# Exploring a minibinder's interface with a bacterial acetyltransferase

The target is a putative acetyltransferase from bacteria.

Target sequence: MSTQQDVPGDAQRPEPEIHDEPGLRLVDNTTSGRVELWLDQTFIGFEGVEKHPDGTLELQHTIIDERHGRQGYARTLVTLLLEACQAAGVLVRPTCTYVQDYLERFPQYRSAVAD

Starting binder sequence: KKYTLEERILFKIAKKIVDEILDRAEYYLYFAKEKGFSKEEVEELEFISSLAKFFQKKFYKIEKEIKKQQ

Structure prediction before any mutation:
Amino acid sequence: MSTQQDVPGDAQRPEPEIHDEPGLRLVDNTTSGRVELWLDQTFIGFEGVEKHPDGTLELQHTIIDERHGRQGYARTLVTLLLEACQAAGVLVRPTCTYVQDYLERFPQYRSAVAD
Amino acid sequence: KKYTLEERILFKIAKKIVDEILDRAEYYLYFAKEKGFSKEEVEELEFISSLAKFFQKKFYKIEKEIKKQQ
């Protein structure tokens, strides 16, 4: 774990460093069980999802194309997805280990998780 | 229910194995046409994925129960 996670002071929480390129977008393909991340016409990765009858969204696996690995796209995808869910009032069920670890690093998104 | 140290270690191992299986299966399912997988191979990957998701859901439920007891 980074020692900077516990630094006291005015900085209460780390902010995720994410990509913010203008062509970056989520593509909702939940009928096929995926929410995809694209940069312009380039596929980057996807989150595997399952919509539950109670309106919650299960987050099952985070996949990044190996050509784009270790460049912060998984963190970007999860951040954008959680923010979209929060904006839509949709709670999530993170069965995905990556998202579980993400929520430990960025606790400001923990309120997005369903009971 | 309280879990012993041994049970918690085995749970972590099982969770890691299931995560890897699901990640690999879903990666290949996404690229199945591009990689030239047969219909039978896709059906097998879909079955593997479904089984892995079943266990993921079980593990998530167990983890929530453990947190409630703390």

All structures and binding effects described here come from modeling, and none has been tested experimentally.

## The two helices and their polar contacts

Would passing over the binder mutations Lys15 to Leu and Gln56 to His mean missing a better binder? No, predicted binding falls sharply, so the starting sequence remains the working design. On the first helix, Lys15 hydrogen bonds to the target's Gln100, whereas leucine only rests against the target's Thr97. On the second helix, Gln56 bonds to the backbone of the target's Gln60 and to both the backbone and side chain of its Thr95. Of those bonds, histidine keeps only the one to the Thr95 backbone. Either mutation could be responsible.

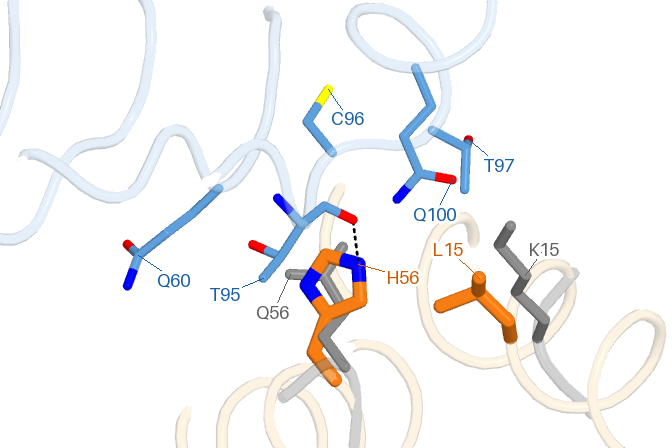
Lys15 to Leu and Gln56 to His, with old side chains in gray, new ones in orange, and the target's Gln60, Thr95, Thr97 and Gln100 in blue. Dashes in these pictures mark polar contacts in a single prediction; a bond that most other predictions lack is treated as absent in the text.

Is Lys35 to His likely to hurt the interaction? No, predicted binding stays about the same. Neither side chain makes a lasting contact with the target from this spot on the first helix, which probably explains the indifference. The working design keeps Lys35.

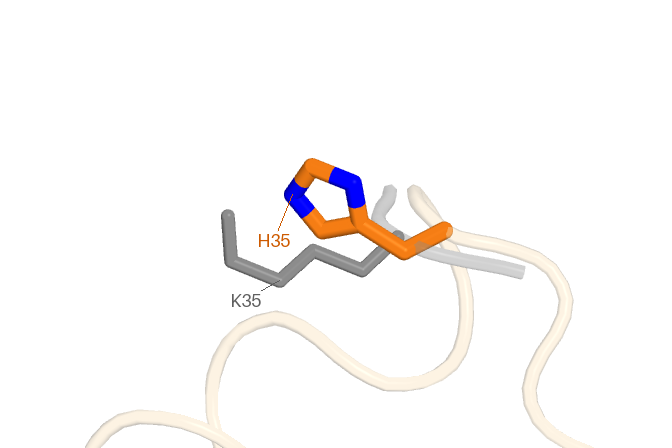
Lys35 to His, with no target residue near enough to draw.

Is binding lower or higher after Lys57 to Tyr and Tyr60 to Glu? Much lower, the prediction says, and the pair is discarded. On the second helix, Lys57 forms salt bridges with the target's Glu50 and Glu58, while Tyr60 lies against the target's Arg93, Pro94 and Thr95. The variant cannot be placed reliably, so its contacts are unknown. Removing a positive charge and adding a negative one plausibly suits this partly acidic surface poorly.

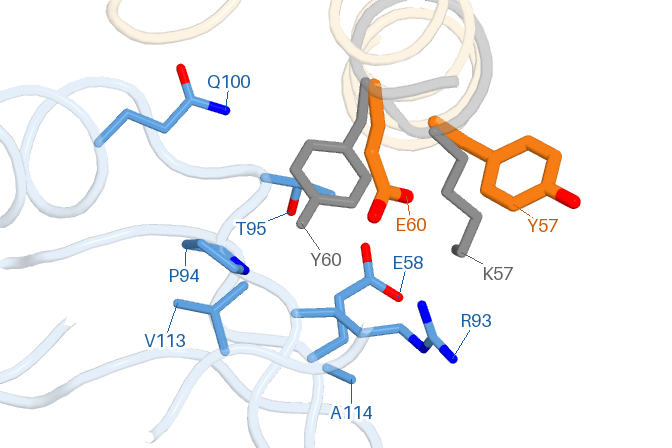
Lys57 to Tyr and Tyr60 to Glu, with the target's Glu58, Arg93, Pro94 and Thr95.

Does the variant with Lys57 to Arg and Tyr60 to Met hold the target more tightly? Seemingly not; its modeled grip loosens, and it is set aside. Arginine preserves both salt bridges, and methionine still touches the target's Pro94 and Thr95, though not Arg93. Elsewhere, the binder's Arg24 gains a salt bridge to the target's Glu66, but its Gln56 and Lys64 each lose a hydrogen bond. A flexible methionine may support this patch less well than a ring, although the two mutations cannot be separated here.

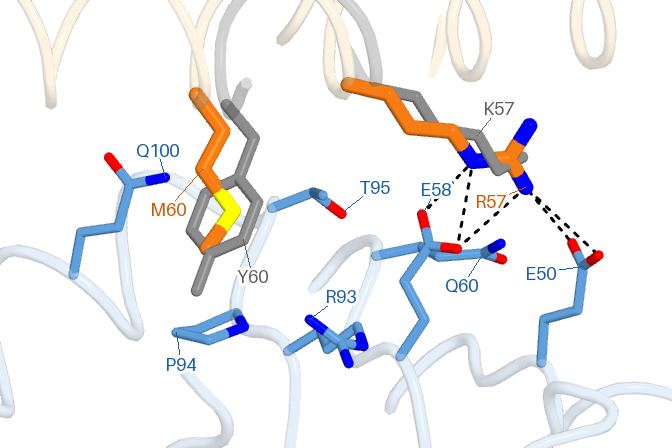
Lys57 to Arg and Tyr60 to Met, with the target's Glu50, Glu58, Arg93, Pro94 and Thr95.

True or false: would Lys15 to Phe with Asp19 to Leu favor binding? False; the pair is predicted to weaken it and is not kept. The original first-helix residues hydrogen bond to the target's Gln100 and Thr97, respectively. Phenylalanine merely grazes the target, and leucine sits against Thr97 without bonding. Hydrophobic groups seem a poor trade at this polar patch, even with a new bond from the binder's Tyr27 to the backbone of the target's Glu66.

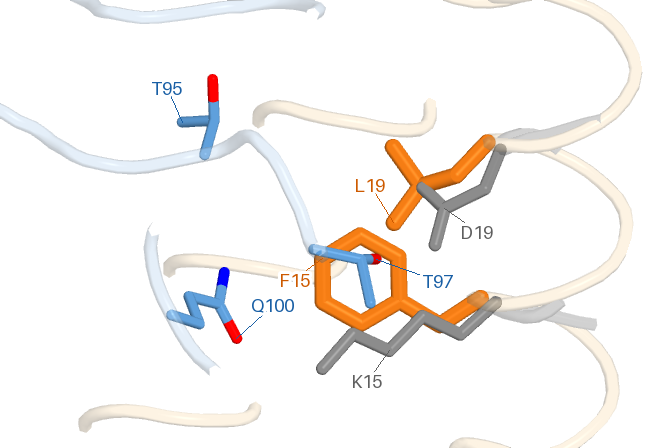
Lys15 to Phe and Asp19 to Leu, with the target's Thr95, Thr97 and Gln100.

If we leave out Lys53 to Glu with Lys57 to Ala, do we lose a better binder? No, it can go; computed binding declines steeply. On the second helix, Lys53 leans on the target's Gln60, which glutamate hardly reaches. Alanine at 57 gives up both salt bridges, and the binder's Lys64 also loses a hydrogen bond. Again, a likely problem is making the binder more negative near the target's Glu50 and Glu58.

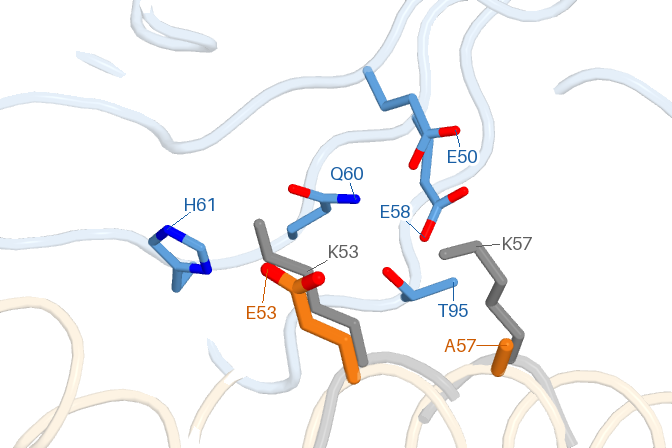
Lys53 to Glu and Lys57 to Ala, with the target's Glu50, Glu58, Gln60 and His61.

## The aromatic contacts and their neighbors

Could you tell me whether Tyr30 to Asp with Phe31 to Asn is likely to hurt binding? Yes, it is predicted to hurt badly, so both rings stay. On the first helix, Tyr30 nestles among the target's Arg34, Glu36, Phe43 and Phe46, and the binder's Phe31 also meets Phe43. The variant has no dependable bound arrangement, but small polar side chains would presumably cover those target phenylalanines poorly.

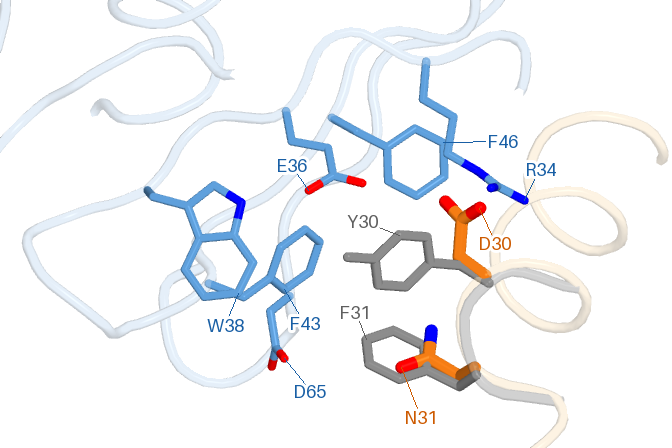
Tyr30 to Asp and Phe31 to Asn, overlaid on the working design's pose, with the target's Arg34, Glu36, Phe43 and Phe46.

Does binding go up or down after Lys53 to Leu and Tyr60 to Trp? Neither; the prediction is essentially unchanged, as is the working design. Leucine maintains contact with the target's Gln60, and tryptophan covers its Pro94 and Thr95. Elsewhere, the binder's Tyr27 and Glu63 gain hydrogen bonds while Lys64 loses one. This suggests that position 53 can do without a charge and that position 60 accepts another large ring.

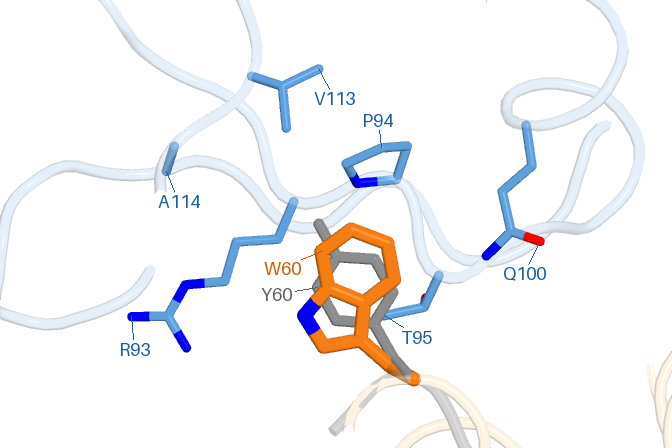
Tyr60 to Trp, with the target's Arg93, Pro94 and Thr95.

Does the variant with Leu29 to Tyr and Gln56 to Ala grip more firmly? Apparently not; predicted binding weakens, and neither mutation is adopted. On the first helix, Leu29 only brushes the target's Arg34, and tyrosine finds no steady partner. Alanine at 56 loses glutamine's hydrogen bonds and scarcely reaches the target's Thr95. It may be too small for the site, though position 29 could also contribute.

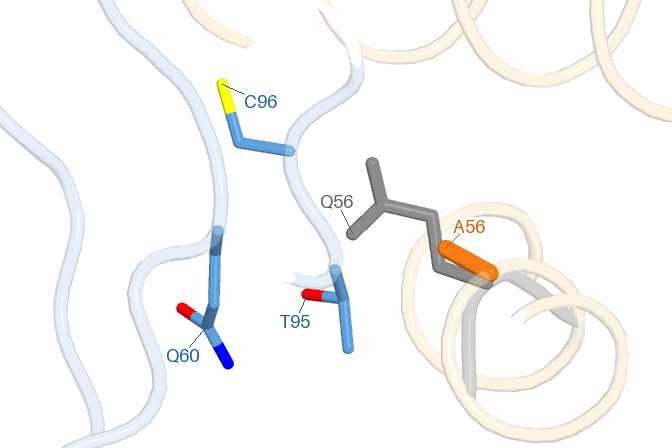
Gln56 to Ala, with the target's Gln60, Thr95 and Cys96.

True or false: would Tyr30 to Ile with Lys53 to His improve on the working design? False; modeled binding is far weaker, and the variant is dropped. It replaces the ring lying against the target's Phe43 and Phe46, along with the lysine touching its Gln60. The new placement is too uncertain to reveal contacts. Isoleucine may lack the reach and flat face of tyrosine, but histidine could share the blame.

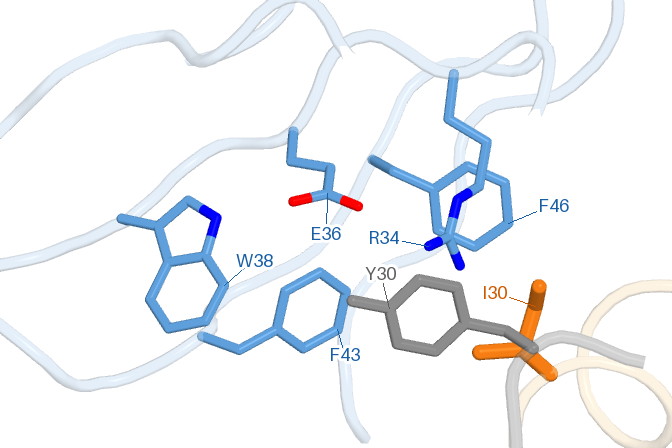
Tyr30 to Ile, with the target's Arg34, Glu36, Phe43 and Phe46.

## Around the target's Thr95, Thr97 and Gln100

Would skipping Gln56 to Tyr with Lys64 to Asp cost us a better binder? No, predicted binding drops a long way, and the working design stands. Tyrosine puts a rigid ring where glutamine meets the target's backbone. On the second helix, Lys64 bonds to the backbone of the target's Ala114 and Asp115, despite sitting near its positively charged Arg93. With no trustworthy pose for the variant, crowding at 56 and repulsion from Asp115 are only possibilities.

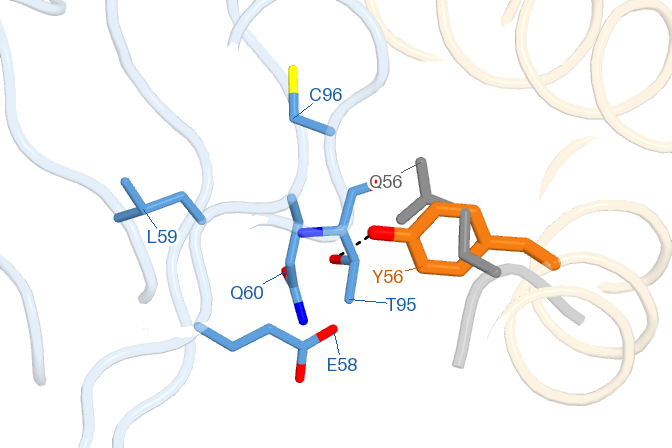
Gln56 to Tyr, with the target's Glu58, Gln60 and Thr95.

Are Lys57 to Arg and Glu63 to Gln likely to harm the interaction? No, they are predicted to help, and both enter the working design. Arginine retains the salt bridges to the target's Glu50 and Glu58. Farther along the second helix, glutamine hydrogen bonds to the target's Gln100, which glutamate only skimmed, and the binder's Lys15 gains a bond to the target's Thr97. The added bonds and the removal of a negative charge may help. Arg57 also appears in an earlier, less favorable pair, and neither mutation is tested alone.

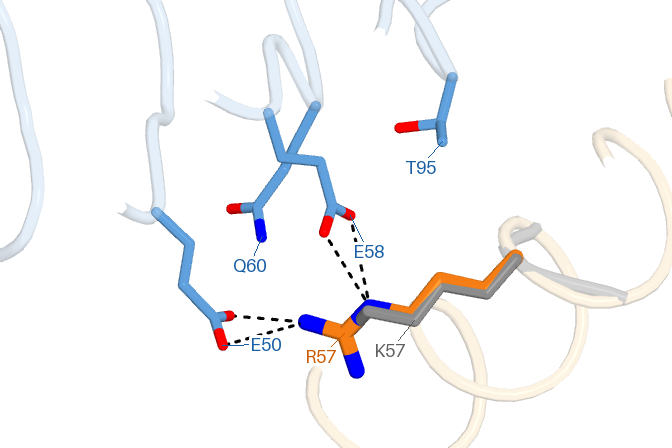
Lys57 to Arg, with the target's Glu50, Glu58, Gln60 and Thr95.

Is binding weaker or stronger after Glu20 to Gly? Neither; computed binding is about the same. This first-helix position has no consistent target contact before or after. Glycine often destabilizes helices, but no such cost is evident here. The working design retains Glu20.

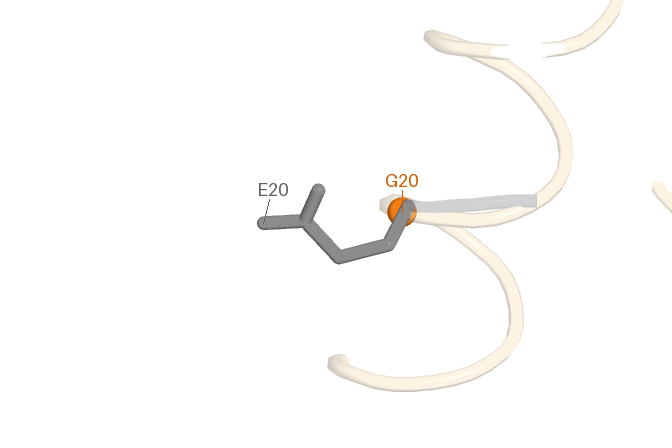
Glu20 to Gly, with no target residue close enough to show.

Does the Gln56 to Met variant hold on more tightly? Seemingly yes; predicted binding improves, and Met56 is carried forward. Methionine gives up glutamine's hydrogen bonds and only lightly touches the target's Thr95 and Thr97. The binder's Lys67 gains a salt bridge to the target's Glu104, while Lys15 loses its bond to Thr97 and Tyr60 loses contact with the target's Arg93. This single mutation earns the credit, but the contacts do not clearly explain why. It also shows that lost hydrogen bonds alone are unlikely to explain the earlier results at position 56.

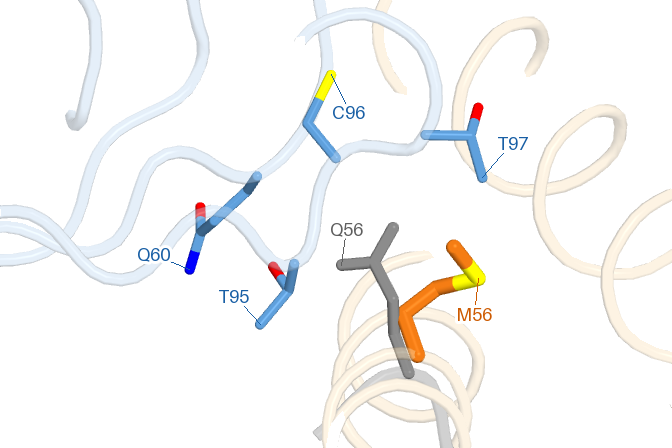
Gln56 to Met, with the target's Gln60, Thr95, Cys96 and Thr97.

## Along the first helix and across to Tyr60

True or false: would Asp23 to Val favor binding? False; predicted binding is largely unaffected, and Asp23 stays. Both side chains rest against the target's Ile63 from the middle of the first helix. Valine looks like the more natural partner for isoleucine, yet that hydrophobic match brings no evident gain.

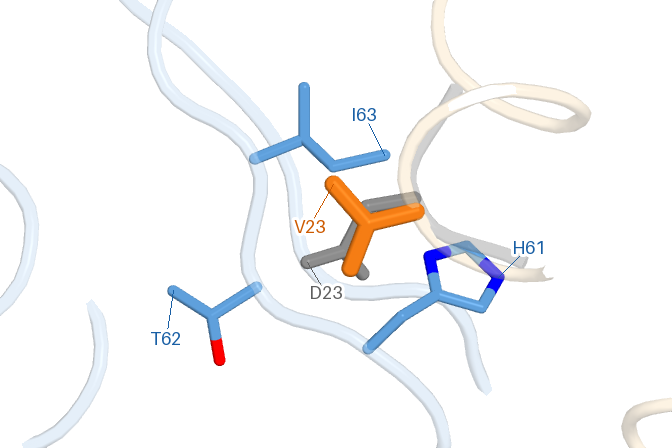
Asp23 to Val, with the target's His61, Thr62 and Ile63.

Would passing over Arg8 to Ile with Asp19 to Ser mean missing a better binder? Yes, the variant is predicted to bind better and becomes the working design. Position 8, early in the first helix, has no stable target contact with either residue. Serine at 19 keeps the hydrogen bond to the target's Thr97 without pressing against it as aspartate does. A small neutral group may make that bond at a lower cost in shed water, but an indirect effect of Ile8 cannot be excluded.

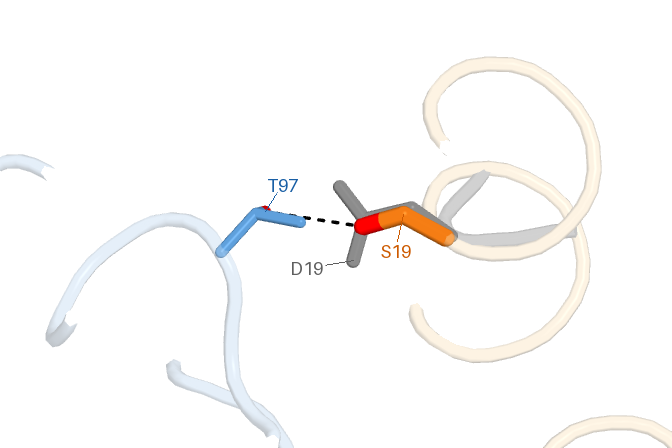
Asp19 to Ser, with the target's Thr97.

Should we expect Tyr30 to Ala with Tyr60 to His to hurt the interaction? Yes, modeled binding declines, so both tyrosines remain. Alanine still touches the target's Phe46 but loses its Arg34, Glu36 and Phe43. Histidine stays against the target's Pro94 and Thr95 and adds a hydrogen bond to the Pro94 backbone, while the binder's Glu26 picks up a salt bridge with Arg34. Lost coverage at 30 plausibly outweighs these gains, though both mutations may matter.

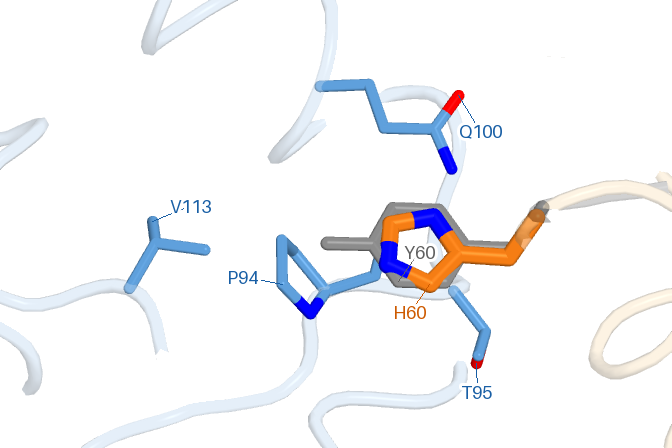
Tyr60 to His, with the target's Pro94, Thr95, Gln100 and Val113.

## The whole interface

The best design overall combines Arg8 to Ile, Asp19 to Ser, Gln56 to Met, Lys57 to Arg and Glu63 to Gln. It is predicted to bind far better than the starting design, and its interface is modeled with confidence.

Final binder sequence: KKYTLEEIILFKIAKKIVSEILDRAEYYLYFAKEKGFSKEEVEELEFISSLAKFFMRKFYKIQKEIKKQQ

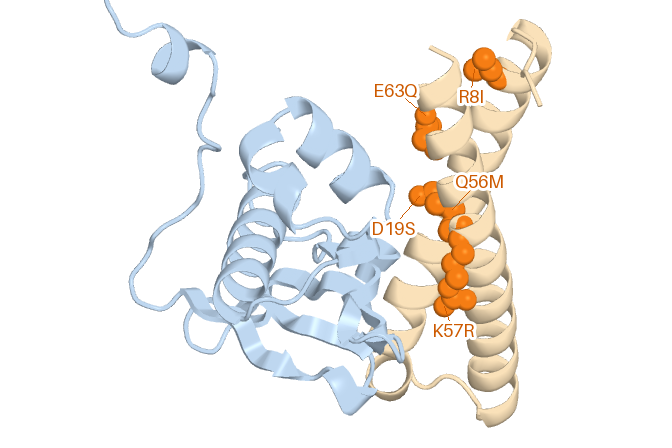
The final complex, with the target in pale blue, the binder in pale orange and side chains that differ from the start as orange spheres.

On the binder's first helix, the predictions favor aromatic rings at 30 and 31, covering the patch around the target's Phe43 and Phe46. They also favor hydrogen bonding groups at 15 and 19, here lysine for the target's Gln100 and serine for its Thr97. Between these sites, the binder's Leu22, Asp23, Glu26 and Tyr27 cover the target's His61 and Ile63, and Arg24 pairs with the target's Glu66, though of these only position 23 is varied.

On the second helix, the predictions favor a positive charge at 57 for the target's Glu50 and Glu58, and a large ring at 60 over its Pro94 and Thr95. The binder's Lys64 and Lys67 add salt bridges to the target's Asp115 and Glu104. Methionine is preferred to glutamine at 56 despite its slight contact. Gln63 comes from a favorable pair, although its hydrogen bond does not persist in the final model.

The variants with weaker predicted binding suggest avoiding acidic residues at 53, 60 or 64, loss of the charge at 57, loss of the ring at 30, alanine or rings at 56, and hydrophobic residues at both 15 and 19. Each of these warnings rests on paired mutations, so it is firmer for the tested combination than for any one position.